The target is TubR, a DNA-binding protein from Bacillus. Its binding site combines a largely nonpolar helical surface with a loop near the N terminus.

Target sequence: MKLLSNISMSSSEIIDVLCENLNDGIWALRVLYAEGAMNKEKLWDYINQYHKDYQIENEKDYEGKKILPSRYALDIMTARLEGAGLISFKAIGRVRIYDVTDLGNVLIKELEKRVEKNN

The starting design is a helical minibinder of 80 residues: DIVAKRLKYVLSANGEDEEEAEKAIEKIMKAAEEGKNEEAREALEKVFERPIEAAKDDPDAVIRLYLYRAAIYSFLTSNN

Predicted structure:
């Protein structure tokens, strides 16, 4: 008996709920997917830059506010993504190198397919 | 409420009796409400162990189960 045959939600519906709950956390997945593994400080800078570039390209009125204005905001975002199993890190000495997990890759690839289809 | 219902569904499909399912759900919900995110994650992973093993020959089903677990976790911890 297939367990998922008893769950009414499709993969697409599950992804919708997950993205809504992760909210701004999707930017971390986009960065790591596009740029590859990186340390936490670099991840912080890239997330803010990707979001800034998106705002400028789509709204013209960039307010100057960073999506991650503090280390606390970064720590919260990464902890939630780690707990959900979407990103992970490896310790290399004192440095943590973050990357997307296999599950995180599945999620971001599906999101990219949606963008292509809606365009 | 929606989270508890969805967890009960997973546990019922895994063959857990109703009393054991309620205990597992209560443990997860309590841990999440108290901000004990690691405890909630571990308990949630335990709930999904048997369903994932049972689905191991169907990669699409395994992926949906992992995504479902992630969605529940992200919902439970959205206020932390």
């Amino acid at each position: 008996m297939k367990l998922l045959s008893n769950i009414s939600m499709s993969s697409s519906e599950i992804i919708d709920v997950l993205c809504e709950n992760l909210n701004d956390g999707i930017w971390a997945l986009r960065v790591l997917y596009a740029e590859g593994a990186m340390n936490k400080e670099k991840l912080w800078d890239y997330i803010n830059q990707y979001h800034k570039d998106y705002q400028i390209e789509n709204e013209k009125d960039y307010e100057g506010k960073k999506i991650l204005p503090s280390r606390y905001a970064l720590d919260i975002m990464t902890a939630r993504l780690e707990g959900a199993g979407l990103i992970s890190f490896k310790a290399i000495g004192r440095v943590r190198i973050y990357d997307v997990t296999d599950l995180g890759n599945v999620l971001i690839k599906e999101l990219e397919k949606r963008v292509e289809k809606n365009n | 409420d929606i989270v508890a219902k969805r967890l009960k569904y997973v546990l019922s499909a895994n063959g857990e009796d109703e009393e054991e399912a309620e205990k597992a759900i209560e443990k997860i919900m309590k841990a999440a409400e108290e901000g004990k995110n690691e405890e909630a994650r571990e308990a949630l992973e335990k709930v999904f162990e048997r369903p994932i093993e049972a689905a191991k020959d169907d990669p699409d089903a395994v992926i949906r189960l992992y995504l479902y677990r992630a969605a529940i976790y992200s919902f439970l911890t959205s206020n932390n």

All structures and binding effects here are inferred by computation, not measured. Each design is compared with the parent sequence, the best one so far. Residues belong to the binder unless assigned to the target, TubR.

What does p.Arg64Leu + p.Leu67Gln + p.Tyr73Ser do? It is predicted to diminish binding sharply, and no reliable pose emerges. In the parent sequence, these helix 4 residues meet target Leu4, Ile15/Leu103 and Gly83/Ala84, respectively. Polar replacements at 67 and 73 may sacrifice nonpolar packing.

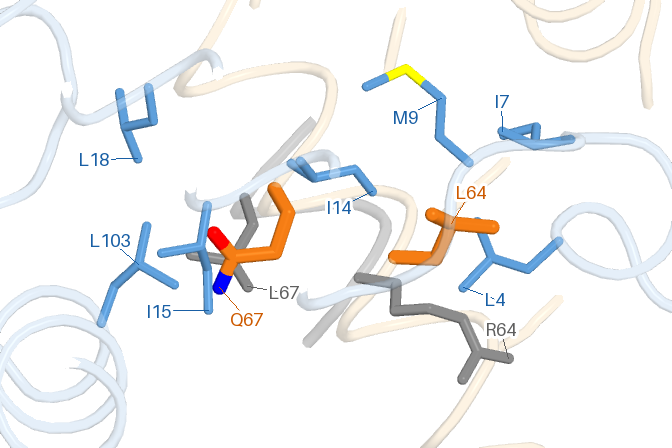
Mutations p.Arg64Leu + p.Leu67Gln are overlaid on the parent pose near target Leu4, Ile15 and Leu103, with old side chains gray, new ones orange and target residues blue. These views use one predicted model apiece and draw its polar contacts as dashes; some don't hold up in repeat predictions, and the text doesn't count them.

How does p.Tyr9Lys + p.Tyr66Phe + p.Ala70Ile fare? The calculation strongly disfavors it and cannot place the binder with confidence. Tyr66 originally rests on target Leu103, and Ala70 on target Leu18 and Ala84, where branched isoleucine may not fit.

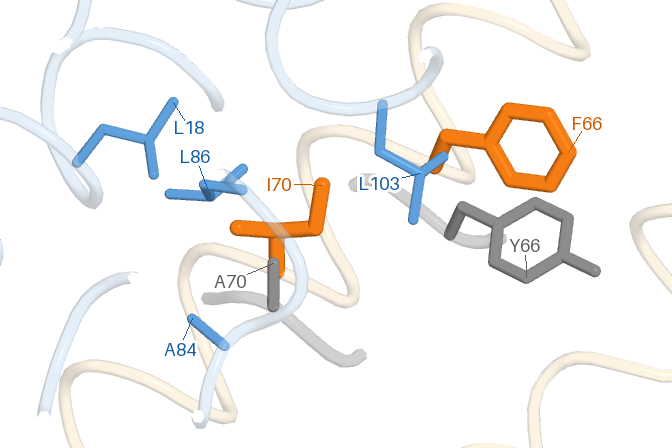
Mutations p.Tyr66Phe + p.Ala70Ile appear beside target Leu18, Ala84 and Leu103.

What about p.Pro51Val + p.Ala70Leu? This pair is also strongly disfavored, with an uncertain pose. It replaces the helix 3 proline that touches target Leu3 and again enlarges residue 70, adding to the suspicion of crowding there.

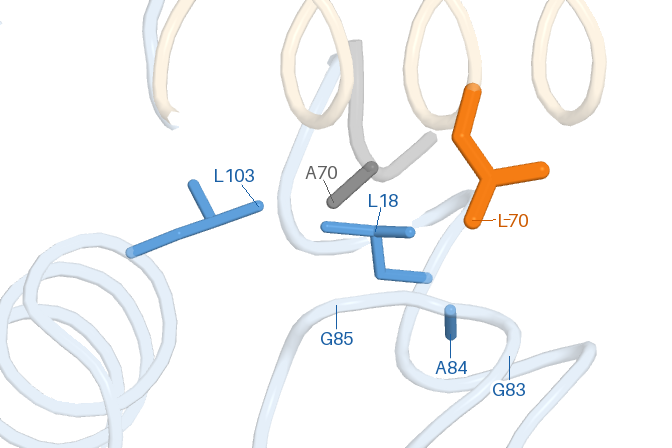
Mutation p.Ala70Leu is shown with target Leu18 and Ala84.

What follows from p.Ala13Leu + p.Arg41His + p.Asp58Asn? Binding is predicted to diminish greatly. In the parent sequence, Ala13 meets target Leu3 and Arg41 meets target Gly83, while loop residue Asp58 has no stable partner. Without a dependable new pose, the contacts cannot explain the loss.

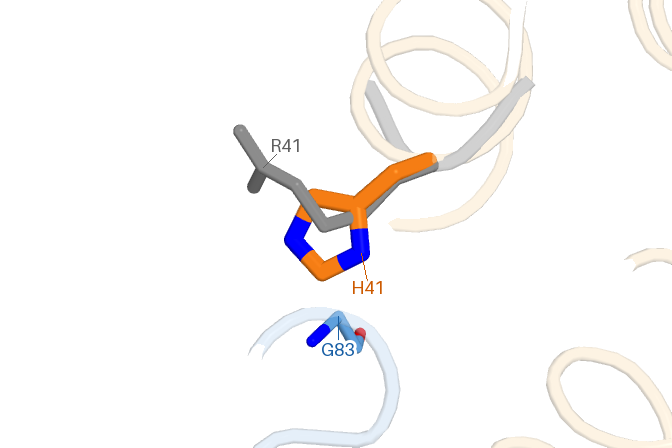
Mutation p.Arg41His is overlaid on the parent pose beside target Gly83.

How does the calculation judge p.Arg6Lys + p.Ser78Ala? It favors the pair, which is carried forward. Lys6 in helix 1 keeps arginine's contact with target Met9. Where Ser78 only grazes target Arg80, Ala78 sits against target Asn21, and alanine may also steady helix 4. Elsewhere, Ala54 reaches target Met1 and Ala71 reaches target Val17.

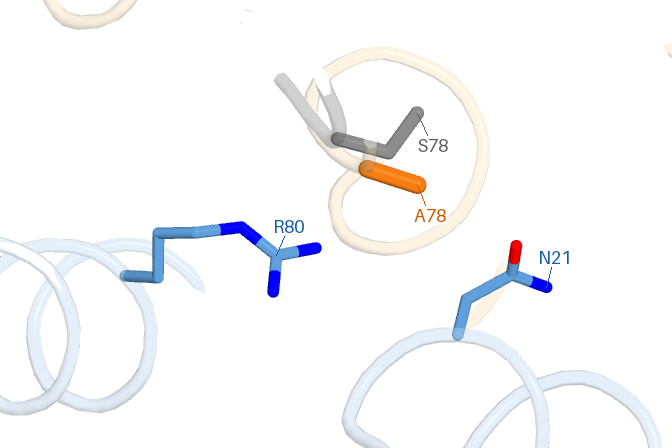
Mutation p.Ser78Ala appears with target Asn21 and Arg80.

What happens with p.Arg41Asn + p.Pro51Glu + p.Tyr68Leu? The design is disfavored by the calculation. The shorter Asn41 hardly reaches target Gly83, and residue 51 moves from target Leu3 to Leu4. Leu68 holds target Ile14 but loses target Ile7, which Tyr9 now touches. An aromatic ring at 68 may span that patch better.

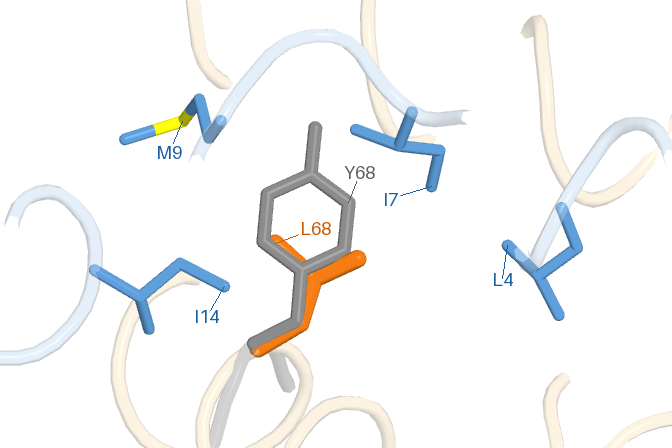
Mutation p.Tyr68Leu is drawn among target Ile7, Met9 and Ile14.

Does p.Ala61Val + p.Ala71Arg + p.Phe75Met help or hinder? It is predicted to diminish binding severely, leaving the pose unresolved. The original Ala61 and Phe75 touch target Leu4 and Asn21, respectively. Ala71 faces target Val17 and Leu18, a nonpolar spot that probably accommodates a long, charged arginine poorly.

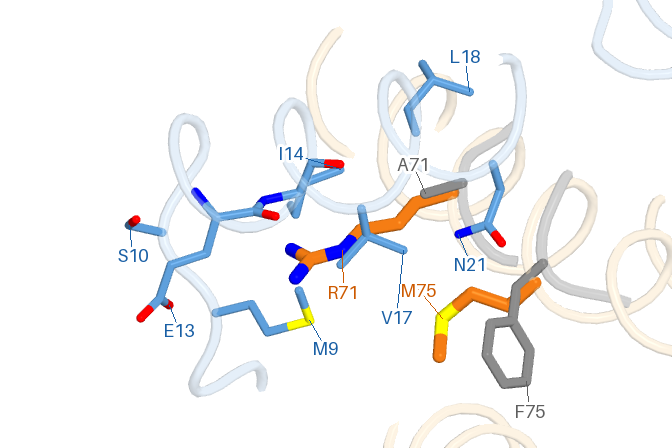
Mutations p.Ala71Arg + p.Phe75Met are overlaid on the parent pose near target Val17, Leu18 and Asn21.

What comes of p.Ala13Leu + p.Leu67Trp + p.Ala70Leu? The calculation heavily disfavors it and finds no convincing pose. All three mutations enlarge side chains already touching TubR, including Leu67 against target Ile15 and Leu103, so overpacking is plausible.

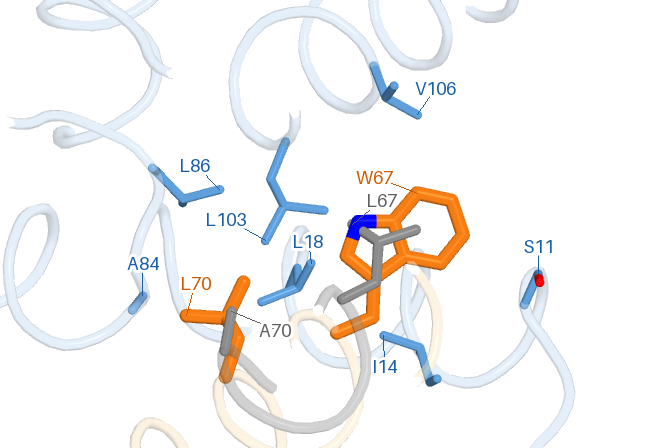
Mutations p.Leu67Trp + p.Ala70Leu appear with target Leu18, Ala84 and Leu103.

And p.Lys6His + p.Ala70Ser? Predicted binding falls steeply, and the binder's placement is uncertain. Histidine may not reproduce lysine's packing against target Met9, while serine would bring a hydroxyl toward nonpolar target Leu18. Either could be responsible.

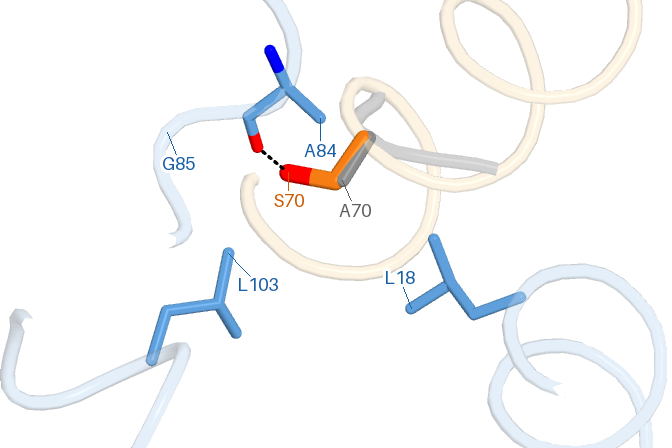
Mutation p.Ala70Ser is shown near target Leu18 and Ala84.

What is the effect of p.Tyr9Ala + p.Arg41His? It is predicted to diminish binding. His41 stays against target Gly83 and adds a hydrogen bond to its backbone, and Val10 gains target Ile7. However, residue 9 loses its light touch on target Asn6, and Ala54 leaves target Met1. An extra hydrogen bond does not guarantee a better design.

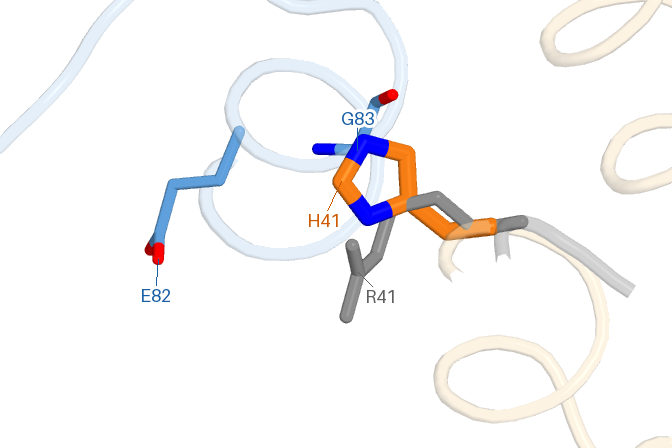
Mutation p.Arg41His appears beside target Glu82 and Gly83.

How does p.Ala55Phe + p.Ala61Pro + p.Phe75Gln compare? The calculation disfavors it. Phe55 gains packing against target Leu3 and Leu4, but Pro61 gives up target Leu4, and residue 75 trades target Asn21 for Val17. Contacts from Lys6 to target Met9 and Ala54 to target Met1 also vanish, perhaps outweighing the gains.

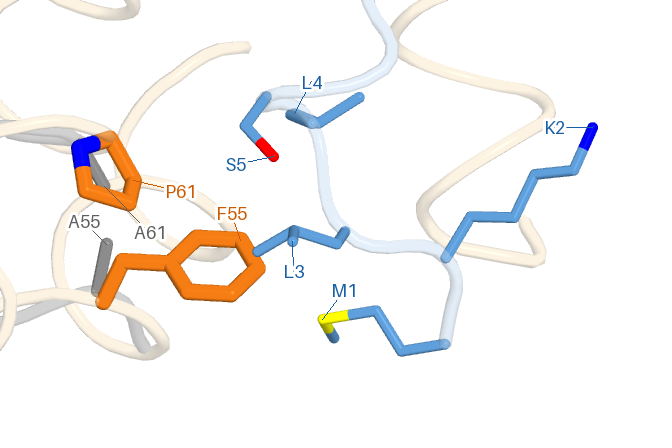
Mutations p.Ala55Phe + p.Ala61Pro are drawn with target Met1, Leu3 and Leu4.

What does p.Val3Met + p.Val10Thr + p.Phe75Tyr do? It is predicted to boost binding and becomes the parent sequence. Unlike valine, the longer Met3 reaches target Met9 and Val17. Thr10 brushes the target loop at Asn6 through Ser8, and Tyr75 stays on target Asn21. Lys6 gains a backbone hydrogen bond to target Ser8. Closer engagement by helix 1 may offset contacts lost with target Met1, Leu4 and Leu18.

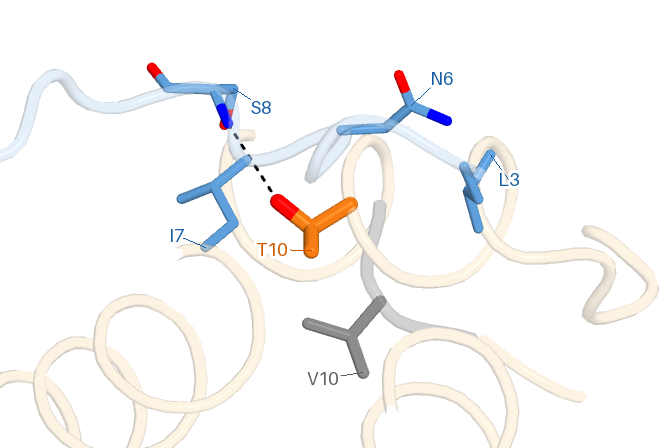
Mutation p.Val10Thr is shown alongside target Asn6, Ile7 and Ser8.

Where does p.Ala70Ser + p.Ser74Ala + p.Thr77Val lead? The result is strongly disfavored by the calculation. Ser70 hydrogen bonds to the backbone of target Ala84. Residue 74 loses its backbone hydrogen bond to target Arg80, against which Val77 now rests. The pose shifts, separating Met3 from target Met9 and Lys6 from target Ser8, which may be the greater cost.

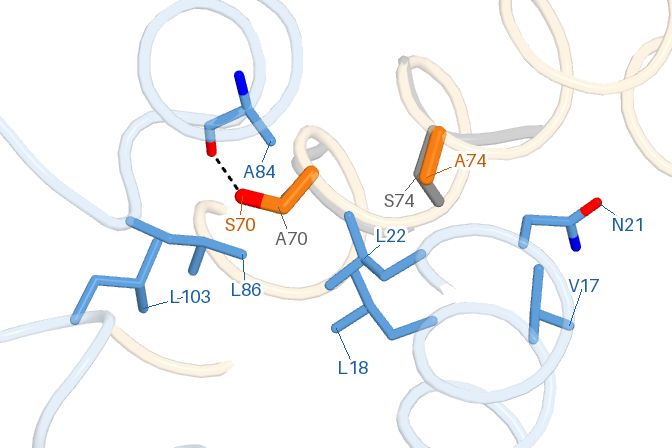
Mutations p.Ala70Ser + p.Ser74Ala appear with target Asn21, Leu22 and Ala84.

What about p.Asp57Tyr + p.Leu65Trp + p.Tyr66Ile? A large drop in binding is predicted, with no trustworthy pose. In the parent sequence, Asp57 lacks a steady partner, Leu65 meets target Ile7 and Tyr66 meets target Leu103. Tryptophan may be too bulky, or isoleucine a poor substitute for a flat ring.

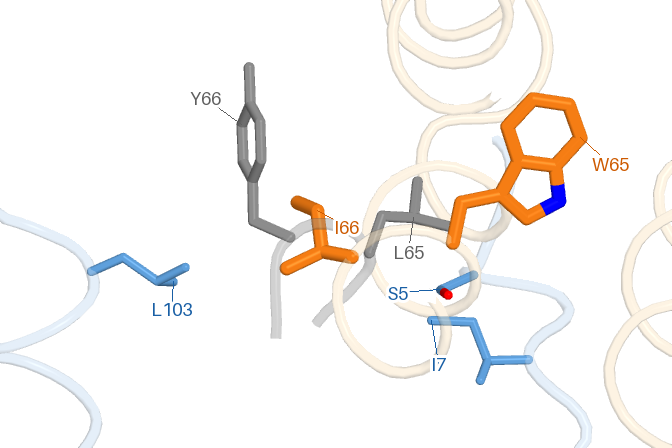
Mutations p.Leu65Trp + p.Tyr66Ile are overlaid on the parent pose near target Ile7 and Leu103.

How does p.Tyr9Glu + p.Asp57Glu + p.Tyr68Phe fare? The calculation favors it, and all three mutations are kept. Phe68 covers target Ile7, Met9 and Ile14 as tyrosine does, so the hydroxyl seems dispensable. Glu57 has no lasting contact, and Glu9 touches target Ser8 more lightly than Tyr9. New hydrogen bonds, from Thr10 to target Ser8 and from Asn14 to the backbone of target Asn6, may explain the gain.

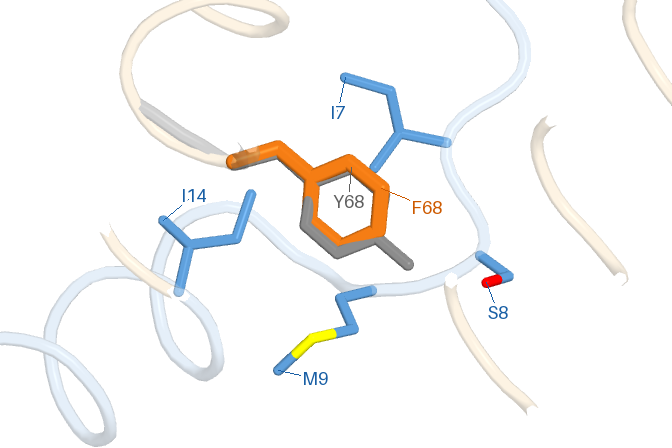
Mutation p.Tyr68Phe is drawn among target Ile7, Met9 and Ile14.

What happens with p.Arg64Gln + p.Ser74Ala + p.Thr77Val? These mutations are predicted to boost binding and join the parent sequence. Gln64 turns arginine's glancing contact with target Ser11 into a hydrogen bond, and Asn79 gains one to target Asn21. Ala74 stays on target Leu22 and Val77 lies against target Arg80, although both positions lose backbone hydrogen bonds to that arginine. The earlier loss with these two mutations may therefore stem from Ser70, though the backgrounds differ.

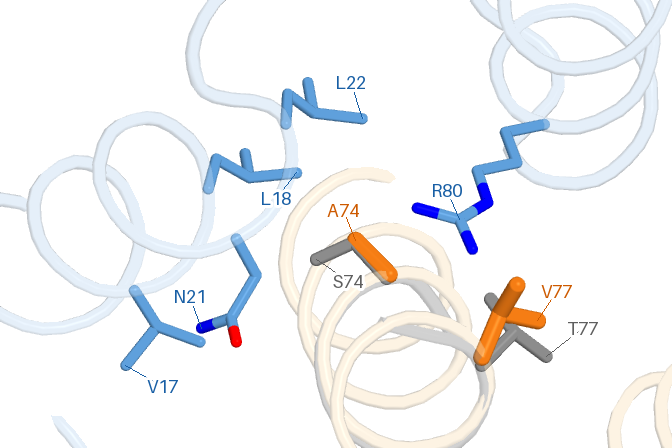
Mutations p.Ser74Ala + p.Thr77Val appear beside target Asn21, Leu22 and Arg80.

Does p.Ala61Ser + p.Leu67Tyr + p.Tyr73Phe help or hinder? It is heavily disfavored by the calculation. Ser61 settles against target Ser5, and Phe73 retains target Gly83 and Ala84. Tyr67 reaches well beyond target Leu103, touching target Ile14, Ile15, Leu18 and Val106 and hydrogen bonding to the backbone of target Leu107. Yet Ile63 loses target Val106 and Ala74 loses target Leu22, suggesting that the ring wedges the surfaces apart.

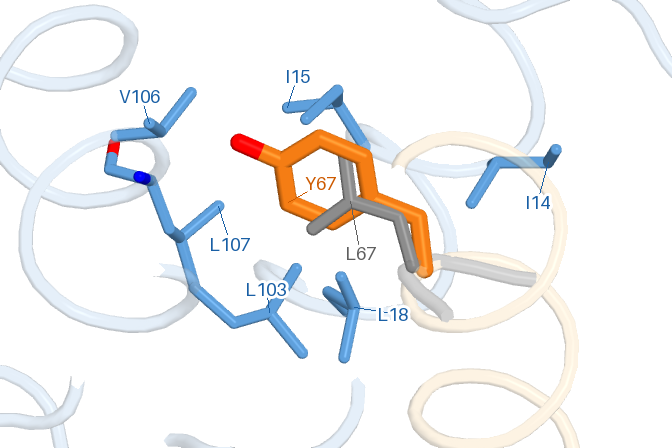
Mutation p.Leu67Tyr is shown among target Ile15, Leu18, Leu103 and Leu107.

What comes of p.Thr10Asn + p.Ala61Met? Binding is predicted to diminish. Asn10 hydrogen bonds to the backbone of target Asn6, Ile7 and Ser8, but lacks threonine's packing against target Ile7 and its bond to the target Ser8 side chain. Met61 now reaches target Ile7. Threonine's mix of methyl and hydroxyl may suit this loop better, though neither mutation is tested alone.

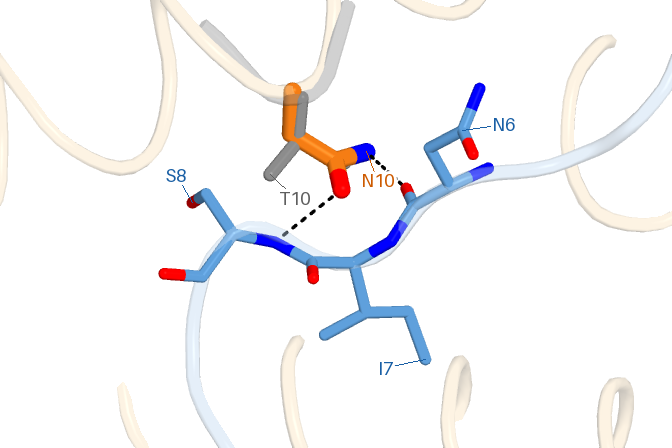
Mutation p.Thr10Asn appears alongside target Asn6, Ile7 and Ser8.

The best design overall carries p.Val3Met + p.Arg6Lys + p.Tyr9Glu + p.Val10Thr + p.Asp57Glu + p.Arg64Gln + p.Tyr68Phe + p.Ser74Ala + p.Phe75Tyr + p.Thr77Val + p.Ser78Ala. The calculation strongly favors it over the start and models its interface confidently.

Final sequence: DIMAKKLKETLSANGEDEEEAEKAIEKIMKAAEEGKNEEAREALEKVFERPIEAAKEDPDAVIQLYLFRAAIYAYLVANN

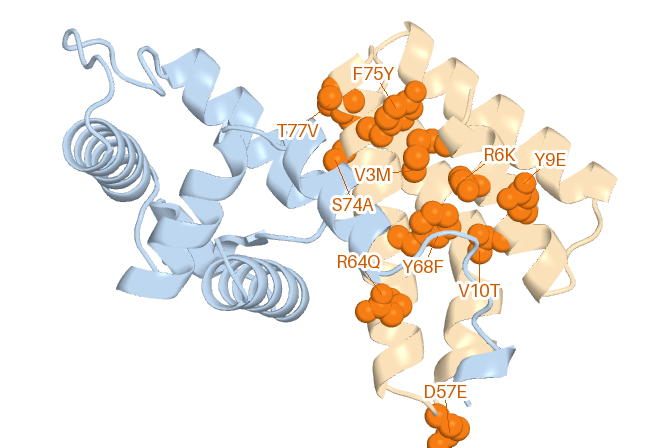
The final complex shows TubR in pale blue and the binder in pale orange, with mutated side chains as orange spheres.

The predictions favor a mostly nonpolar helix 4 with closely matched side chain sizes. Alanines at 70, 71, 74 and 78 fit against target Ala84, Val17/Leu18, Leu22 and Asn21, respectively. Leucines at 65 and 67 meet target Ile7 and Leu103, and Val77 meets target Arg80. Aromatic rings cover broader patches: Phe68 on target Ile7, Met9 and Ile14, and tyrosines at 66, 73 and 75 on target Leu103, Gly83/Ala84 and Asn21.

They also favor a helix 1 that follows the target loop, with a long nonpolar Met3 and hydrogen bonds from Lys6, Thr10 and Asn14. The amides of Gln64 and Asn79 add bonds to target Ser11 and Asn21, while Arg41 reaches target Gly83.

Designs that replace Ala70, put arginine at 71, or place large rings at 65 or 67 are strongly disfavored, although these mutations always come with others. Against this target, the predictions favor preserving the fit of both helices over adding contacts at any one residue.